The target is Protein C-ets-1-like.

Target sequence: MTEALKASFASWEKEQIRLNIVKDPRQWSESNVAQWLCWAIREFSLEGVTLHQFYMRGKDICSMGKESFLARAPPFMGDILWEHLEILQKGK

Starting nanobody, numbered sequentially along the chain: QVQLVESGGALVQPGGSLRLSCAASGFPGPPLLVRWYRQAPGKEREWVAGMLLFTGKISYEDSVKGRFTISRDDARNTVYLQMNSLKPEDTAVYYCNVIVRGGYWGQGTQVTVSS

A model of the two together, with the target as the first chain:
Amino acid sequence: MTEALKASFASWEKEQIRLNIVKDPRQWSESNVAQWLCWAIREFSLEGVTLHQFYMRGKDICSMGKESFLARAPPFMGDILWEHLEILQKGK
Amino acid sequence: QVQLVESGGALVQPGGSLRLSCAASGFPGPPLLVRWYRQAPGKEREWVAGMLLFTGKISYEDSVKGRFTISRDDARNTVYLQMNSLKPEDTAVYYCNVIVRGGYWGQGTQVTVSS
């Protein structure tokens, strides 16, 4: 994980605190997942990503595996989301 | 200030080649994704090629696969689109799109393929 990649996602921490969302994505409710997706869509202009694609709890998103996760999103868009999700799961 | 400048568009004969450039500067952080799009007159803008800069994953739209190649030069902060075996159907304004925090578009560069 590079310092540059962390900087790309830095605004999530402020959004997370404002919305009172726990740090560990495995503990996110369906609403918390939706809030994270809304932030990411706005922050990175994620074309073709919709909340319906990931209407589930954080534990379900985190446990489905990379291949299954990427299949639910348009090309490249899921890769950006997955990278952030991995960073959050590692706590760094 | 953020600058994103496409260049290399020209008039070329069918079967010819062009290399487009997308030069970037002034971004608030490292780019994550670069994509090339094109828009022909009276048509919707369509995706052509993309590269995730943090993994190097590349993908192409089916009609350009095998003819177009996306590449990068990190020292120059520039991404290229090499276009070979050009066809009249490739005539369009070509845009690069860069995702950092938010999305950025260049002004476009005109590619015309005609006899």
């Amino acid at each position: 994980m590079t310092e540059a990649l962390k900087a790309s996602f830095a605004s999530w921490e402020k959004e997370q605190i404002r919305l009172n969302i726990v740090k560990d994505p495995r503990q996110w409710s369906e609403s918390n997942v939706a809030q994270w997706l809304c932030w990411a869509i706005r922050e990175f202009s994620l074309e073709g990503v919709t909340l319906h694609q990931f209407y589930m709890r954080g534990k379900d998103i985190c446990s489905m595996g990379k291949e299954s996760f990427l299949a639910r999103a348009p090309p490249f868009m899921g890769d950006i989301l997955w990278e952030h999700l991995e960073i959050l799961q590692k706590g760094k | 200030q953020v600058q994103l400048v496409e260049s290399g568009g020209a008039l070329v004969q069918p079967g010819g080649s062009l290399r487009l450039s997308c030069a970037a500067s002034g971004f608030p952080g490292p780019p994550l994704l670069v994509r090339w799009y094109r828009q022909a007159p009276g048509k919707e803008r369509e995706w052509v090629a993309g590269m995730l800069l943090f993994t190097g994953k590349i993908s192409y739209e089916d009609s350009v696969k095998g003819r177009f190649t996306i590449s990068r030069d990190d020292a120059r902060n520039t991404v290229y689109l090499q276009m070979n075996s050009l066809k009249p159907e490739d005539t369009a304004v070509y845009y690069c799109n860069v995702i950092v925090r938010g999305g950025y578009w260049g002004q476009g560069t005109q590619v015309t393929v005609s006899s």

All structures and binding outcomes here are computed predictions, and none has been measured in an assay.

## Round 1: positions 32 and 52

In the nanobody, asparagine in place of Leu32 and tyrosine in place of Leu52 leave the predicted hold far looser than in the starting design, the first baseline. Leu32 packs against the target's Ser8 and Phe44, and Leu52 against its Phe76 and Asp79. The variant has no reliable pose, so poorer packing from added polarity or bulk is only an inference.

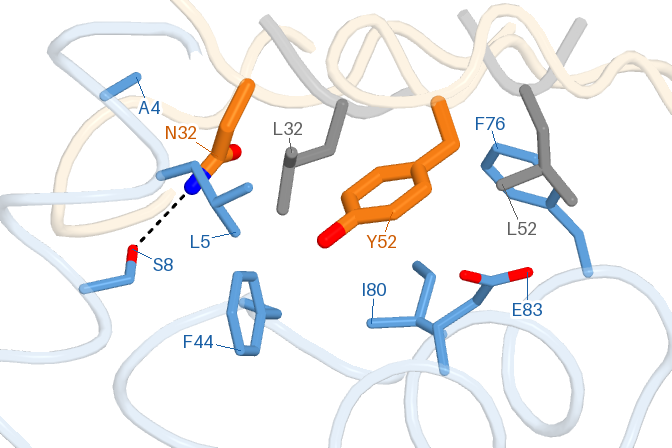
Asparagine at 32 and tyrosine at 52 near the target's Phe44 and Phe76, with old side chains gray, new ones orange and target residues blue. Here and below, any dashes link polar atoms that lie close in one sampled model; the description keeps to bonds found in a majority of the models.

## Round 2: positions 50 and 58

Leucine in place of Gly50 and valine in place of Ile58 seem to diminish predicted affinity sharply. Gly50 grazes the target's Phe76, while Ile58 makes no steady contact. Leucine may not fit where glycine does, but no dependable pose confirms this.

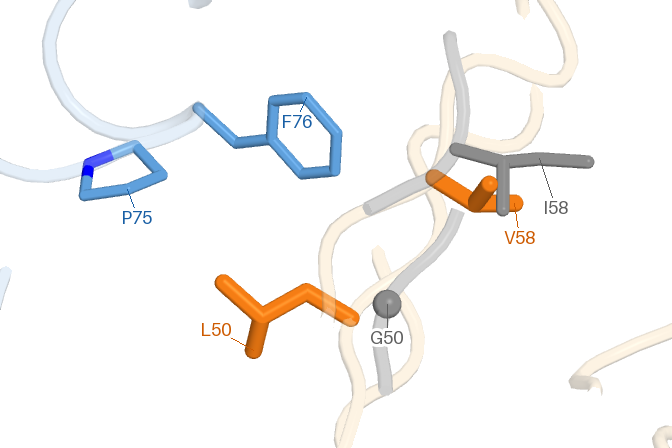
Leucine at 50 and valine at 58, with the target's Pro75 and Phe76.

## Round 3: positions 30 and 99

All told, the variant with phenylalanine in place of Pro30 and lysine in place of Ile99 is predicted to bind more strongly, and becomes the baseline. In CDR1, Phe30 extends proline's contact with the target's Ala4 to Met1 and Leu5. In CDR3, where isoleucine packs against the target's Phe44, the longer, charged lysine hydrogen-bonds to the backbone of Phe44 and Ser45, forms a salt bridge with Glu47 and lies against Met77. These gains apparently outweigh a lost backbone hydrogen bond from the binder's Gly102 to the target's Glu43.

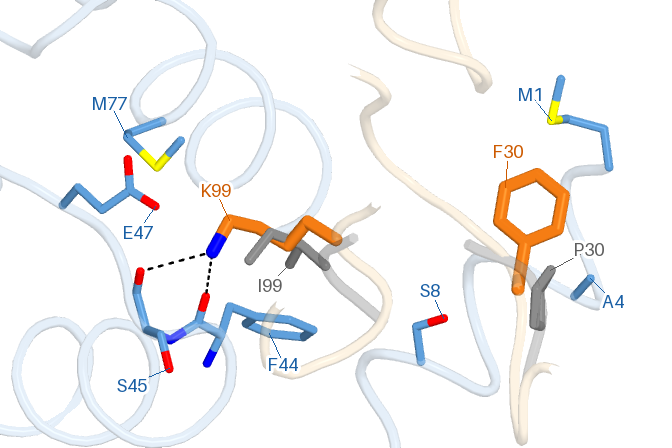
Phenylalanine at 30 and lysine at 99, with the target's Ala4, Phe44 and Glu47.

## Round 4: positions 56, 59 and 100

Aspartate in place of Gly56, methionine in place of Ser59 and threonine in place of Val100 make the modelled hold far tighter, and all three join the baseline. Met59 covers the target's Pro75 and Phe76, where serine meets only Phe76, and the binder's Leu32 gains the target's Ile80. Position 56 still lacks steady contact, and 100 still only brushes the target's Phe44. Broader hydrophobic packing is a plausible cause, though no change is isolated.

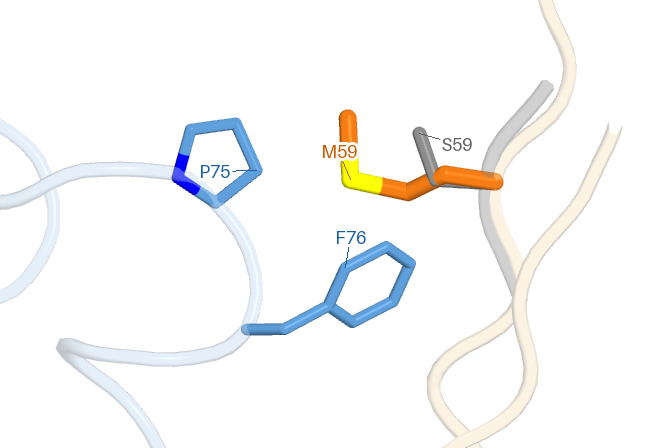
Methionine at 59, with the target's Pro75 and Phe76.

## Round 5: positions 30 and 32

Aspartate in place of Phe30 and proline in place of Leu32 greatly diminish computed affinity. Asp30 trades the target's Met1, Ala4 and Leu5 for packing and a backbone hydrogen bond with Thr2, while Pro32 loses the target's Phe44 and Ile80. The new bond seems poor compensation for so much nonpolar contact.

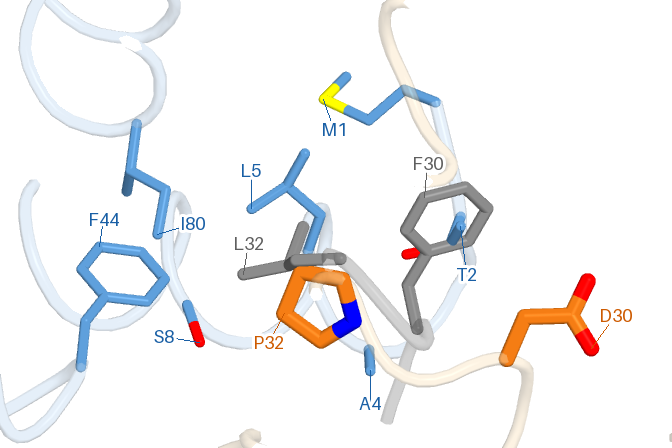
Aspartate at 30 and proline at 32, with the target's Thr2, Phe44 and Ile80.

## Round 6: positions 33, 53 and 57

The variant with isoleucine in place of Leu33, glutamate in place of Leu53 and asparagine in place of Lys57 is expected to bind far more weakly. In the baseline, Leu33 meets the target's Phe76, Leu53 lacks steady contact, and Lys57 pairs with the target's Asp79. Uncharged asparagine cannot keep that salt bridge, but without a reliable pose the cause stays open.

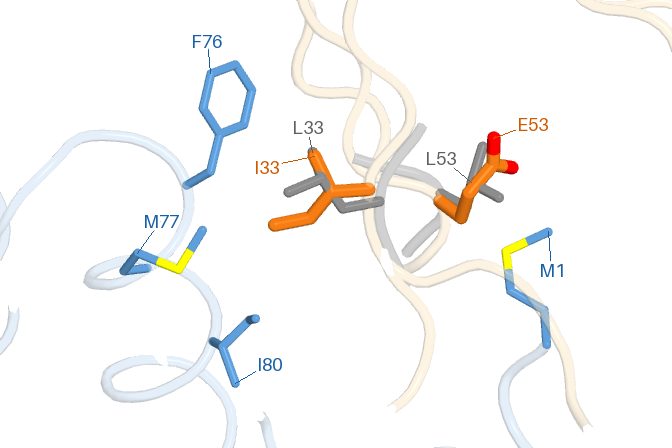
Isoleucine at 33 and glutamate at 53, with the target's Phe76 and Ile80.

## Round 7: positions 30 and 54

Proline in place of Phe30 and tyrosine in place of Phe54 leave the predicted hold much looser. Pro30 retains only the target's Ala4. Tyr54 hydrogen-bonds to the backbone of the target's Asp79 but stops packing against Asp79 and Ile80, and the binder's Leu32 also loses Ile80. The hydroxyl may draw the ring out of its hydrophobic seat.

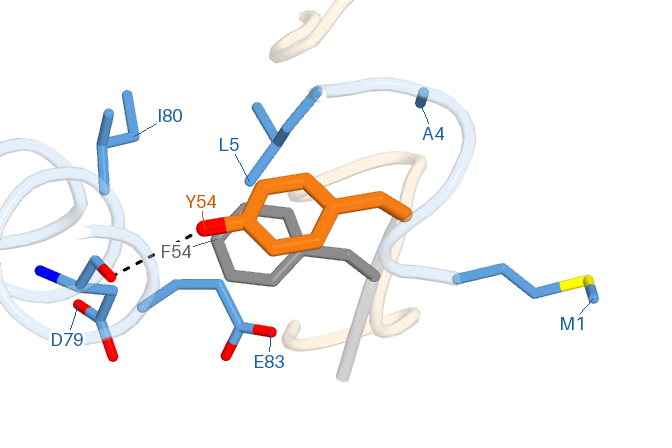
Tyrosine at 54, with the target's Leu5, Asp79 and Ile80.

## Round 8: positions 30, 50 and 52

Methionine in place of Phe30, arginine in place of Gly50 and phenylalanine in place of Leu52 seem to cut modelled affinity steeply. No trustworthy pose emerges. Positions 50 and 52 both adjoin the target's Phe76 in the baseline, so crowding is possible, as in rounds 1 and 2.

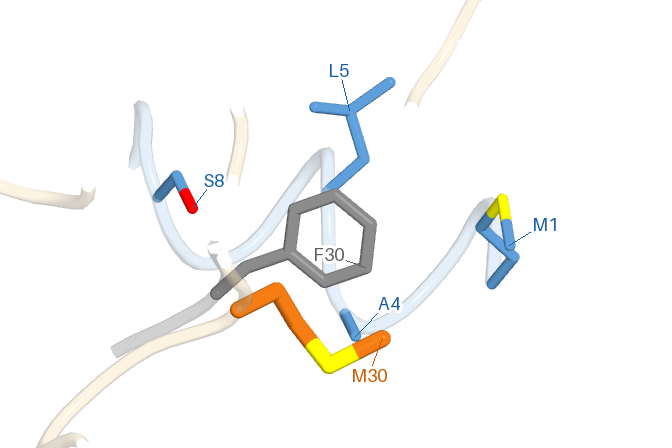
Methionine at 30, laid onto the baseline pose, with the target's Met1, Ala4 and Leu5.

## Round 9: positions 30 and 99

Overall, the variant with proline in place of Phe30 and isoleucine in place of Lys99 is predicted to bind more weakly. These positions fall back to packing against the target's Ala4 and Phe44 respectively, although the binder's Gly102 regains its hydrogen bond. Reversing round 3 supports the pair without separating their contributions.

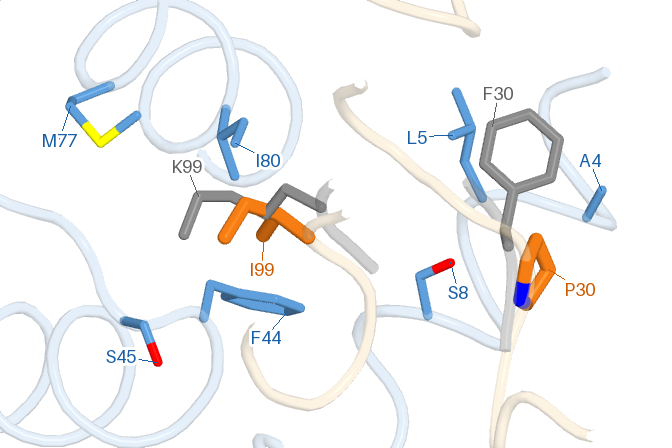
Proline at 30 and isoleucine at 99, with the target's Ala4 and Phe44.

## Round 10: positions 54 and 101

Tryptophan in place of Phe54 and methionine in place of Arg101 leave the computed hold far looser. Trp54 keeps the target's Leu5, Ile80 and Glu83 but loses Asp79. Met101 exchanges packing against the target's Glu43 and Phe44 for a backbone hydrogen bond to Ser45. Either the larger ring or the loss of positive charge beside a glutamate could be responsible.

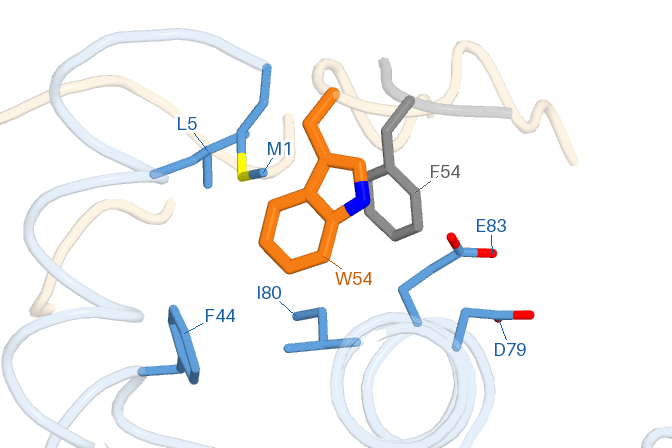
Tryptophan at 54, with the target's Leu5, Ile80 and Glu83.

## Round 11: positions 32 and 59

Valine in place of Leu32 and serine in place of Met59 appear to diminish predicted affinity greatly. Valine only skims the target's Phe44 and Ile80, where leucine packs, and serine gives up the target's Pro75. Both side chains seem too short.

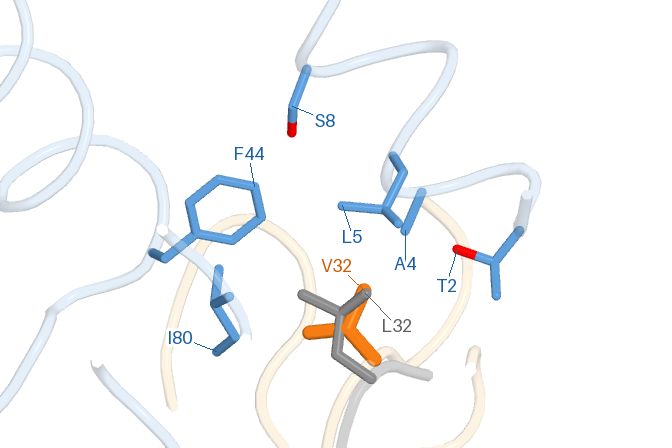
Valine at 32, with the target's Phe44 and Ile80.

## Round 12: positions 28 and 59

With threonine in place of Pro28 and serine in place of Met59, the nanobody is expected to bind more weakly. Neither residue at 28 makes steady contact, and Ser59 again loses the target's Pro75. The decline is milder than in round 11, suggesting that valine at 32 carries its own cost.

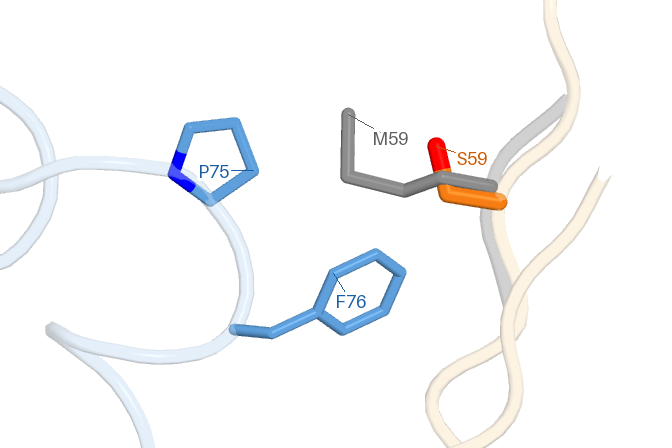
Serine at 59, with the target's Pro75 and Phe76.

## Round 13: positions 33, 100 and 101

Histidine in place of Leu33, leucine in place of Thr100 and alanine in place of Arg101 loosen the modelled hold. The pose shifts: His33 moves from the target's Phe76 to Leu5, Leu100 packs against the target's Ala4, Leu5 and Phe44, and Ala101 makes a backbone hydrogen bond to the target's Glu43. Between them, the binder's Phe30 and Leu32 lose the partners Leu100 acquires, so the new packing may merely displace the old.

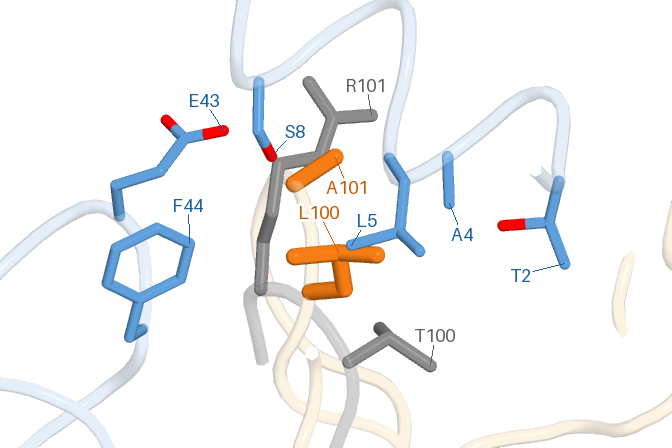
Leucine at 100 and alanine at 101, with the target's Leu5, Glu43 and Phe44.

## Round 14: positions 30 and 99

Isoleucine in place of Phe30 and asparagine in place of Lys99 seem to lower computed affinity. Ile30 reaches only the target's Ala4. Asn99 preserves the hydrogen bonds to the target's backbone but loses Glu47 and Met77, so those bonds alone appear insufficient to sustain the pair's advantage.

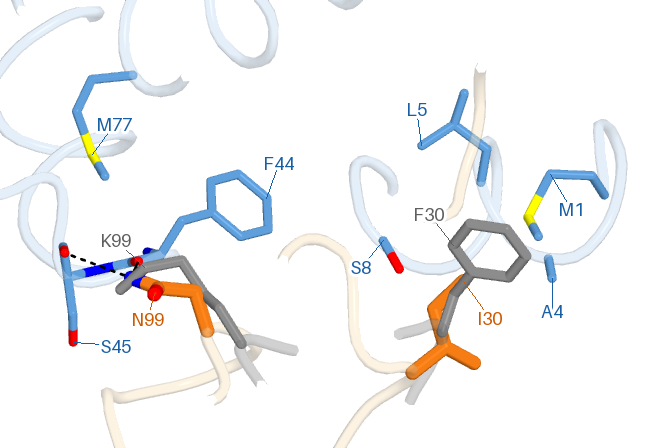
Isoleucine at 30 and asparagine at 99, with the target's Ala4, Phe44 and Ser45.

## Round 15: positions 54 and 101

All told, the variant with tryptophan in place of Phe54 and histidine in place of Arg101 is predicted to bind more weakly. Trp54 gains the target's Phe9 but loses Asp79 and Ile80, and the binder's Phe30 leaves the target's Ala4 and Leu5. His101 hydrogen-bonds to the target's Ser8, Glu43 and Ser45, perhaps softening the loss relative to round 10.

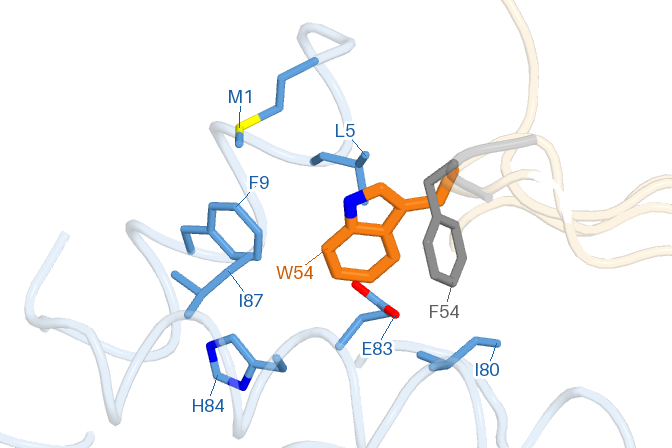
Tryptophan at 54, with the target's Leu5, Phe9 and Glu83.

## Round 16: positions 52 and 53

Valine in place of Leu52 and methionine in place of Leu53 tighten the predicted hold, and both enter the baseline. Val52 keeps the target's Phe76 and Asp79, position 53 still makes no steady contact, and the binder's Leu33 gains the target's Ile80. The smaller valine may let neighbours settle closer, but the changed residues' own contacts do not explain the gain.

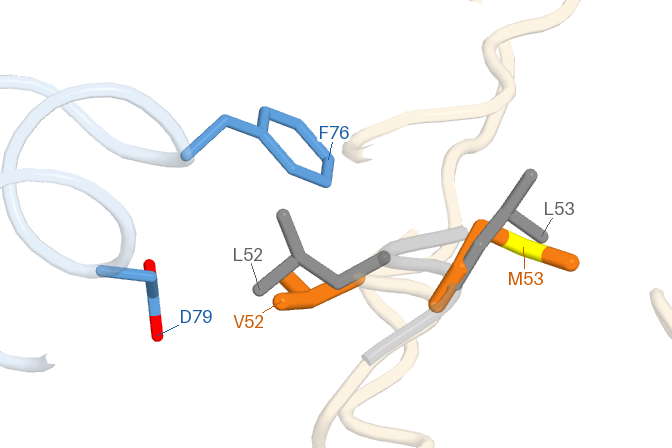
Valine at 52 and methionine at 53, with the target's Phe76 and Asp79.

## Round 17: positions 50, 52 and 55

Lysine in place of Gly50, leucine in place of Val52 and leucine in place of Thr55 sharply diminish modelled affinity. Lys50 now packs against the target's Phe76, Leu52 adds its Ile80, and Leu55 grazes its Asp79. Meanwhile the binder's Phe30, Leu33 and Arg35 lose the target's Leu5, Ile80 and Phe76 respectively, suggesting that added bulk displaces useful contacts.

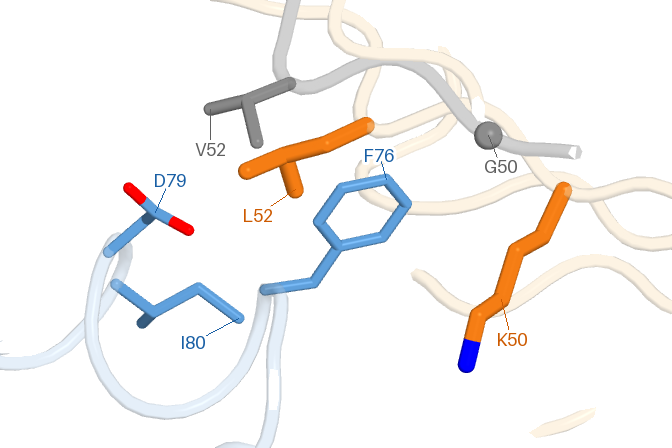
Lysine at 50 and leucine at 52, with the target's Phe76, Asp79 and Ile80.

## Round 18: positions 35 and 101

The variant with glutamate in place of Arg35 and tyrosine in place of Arg101 is expected to bind far more weakly. In the baseline, these arginines form salt bridges with the target's Glu47 and Glu43 respectively. Lost charge pairing is a likely cause, although the variant cannot be placed reliably.

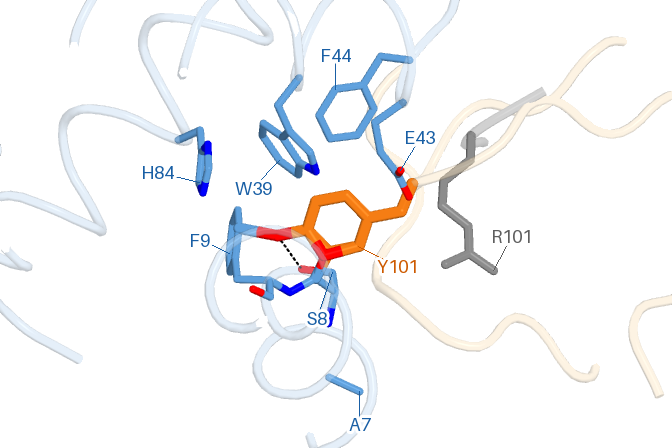
Tyrosine at 101, with the target's Glu43 and Phe44.

## Round 19: positions 30 and 52

Proline in place of Phe30 and leucine in place of Val52 leave the predicted hold looser. Where phenylalanine packs against the target's Ala4 and Leu5, proline only brushes Glu3 and Ala4. Leu52 keeps valine's partners, but the binder's Leu33 again loses the target's Ile80, consistent with an indirect effect of size at 52.

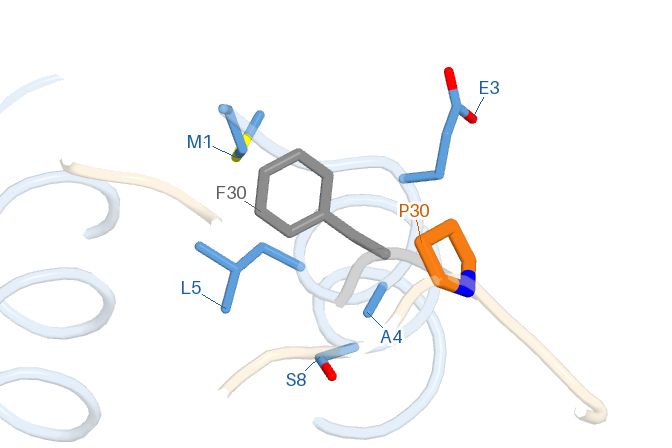
Proline at 30, with the target's Glu3, Ala4 and Leu5.

## What the predictions favor

The best design comes from round 16 and is predicted to bind far more strongly than the start. It carries Phe30, Val52, Met53, Asp56, Met59, Lys99 and Thr100.

Final sequence: QVQLVESGGALVQPGGSLRLSCAASGFPGFPLLVRWYRQAPGKEREWVAGMVMFTDKIMYEDSVKGRFTISRDDARNTVYLQMNSLKPEDTAVYYCNVKTRGGYWGQGTQVTVSS

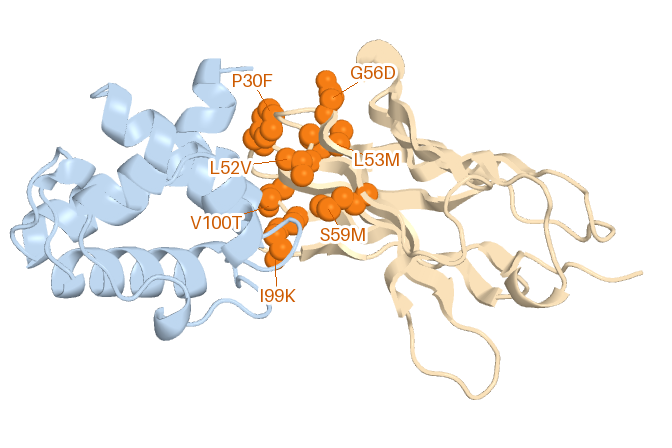
The final complex, with the target pale blue, the binder pale orange and side chains that differ from the start as orange spheres.

The predictions favor closely fitted hydrophobic side chains. Phenylalanine at 30 covers the target's Ala4 and Leu5, and another at 54 spans its Leu5, Asp79, Ile80 and Glu83. Leucine at 32 bridges the target's Phe44 and Ile80, while the binder's Leu33, Trp47, Val52 and Met59 surround the target's Phe76.

Around this core, they favor long basic side chains. The binder's Arg35, Lys57 and Arg101 pair with the target's Glu47, Asp79 and Glu43 respectively. Lys99, without its earlier salt bridge in the final model, hydrogen-bonds to the target's backbone at Phe44 and Ser45 and packs against Met77.

Because the changes come in groups, each single preference is an inference. With that caution, the predictions argue against replacing Gly50, enlarging 52 or 54, shortening 32 or 59, giving up the aromatic ring at 30, or removing the positive charges that face the target's acidic residues.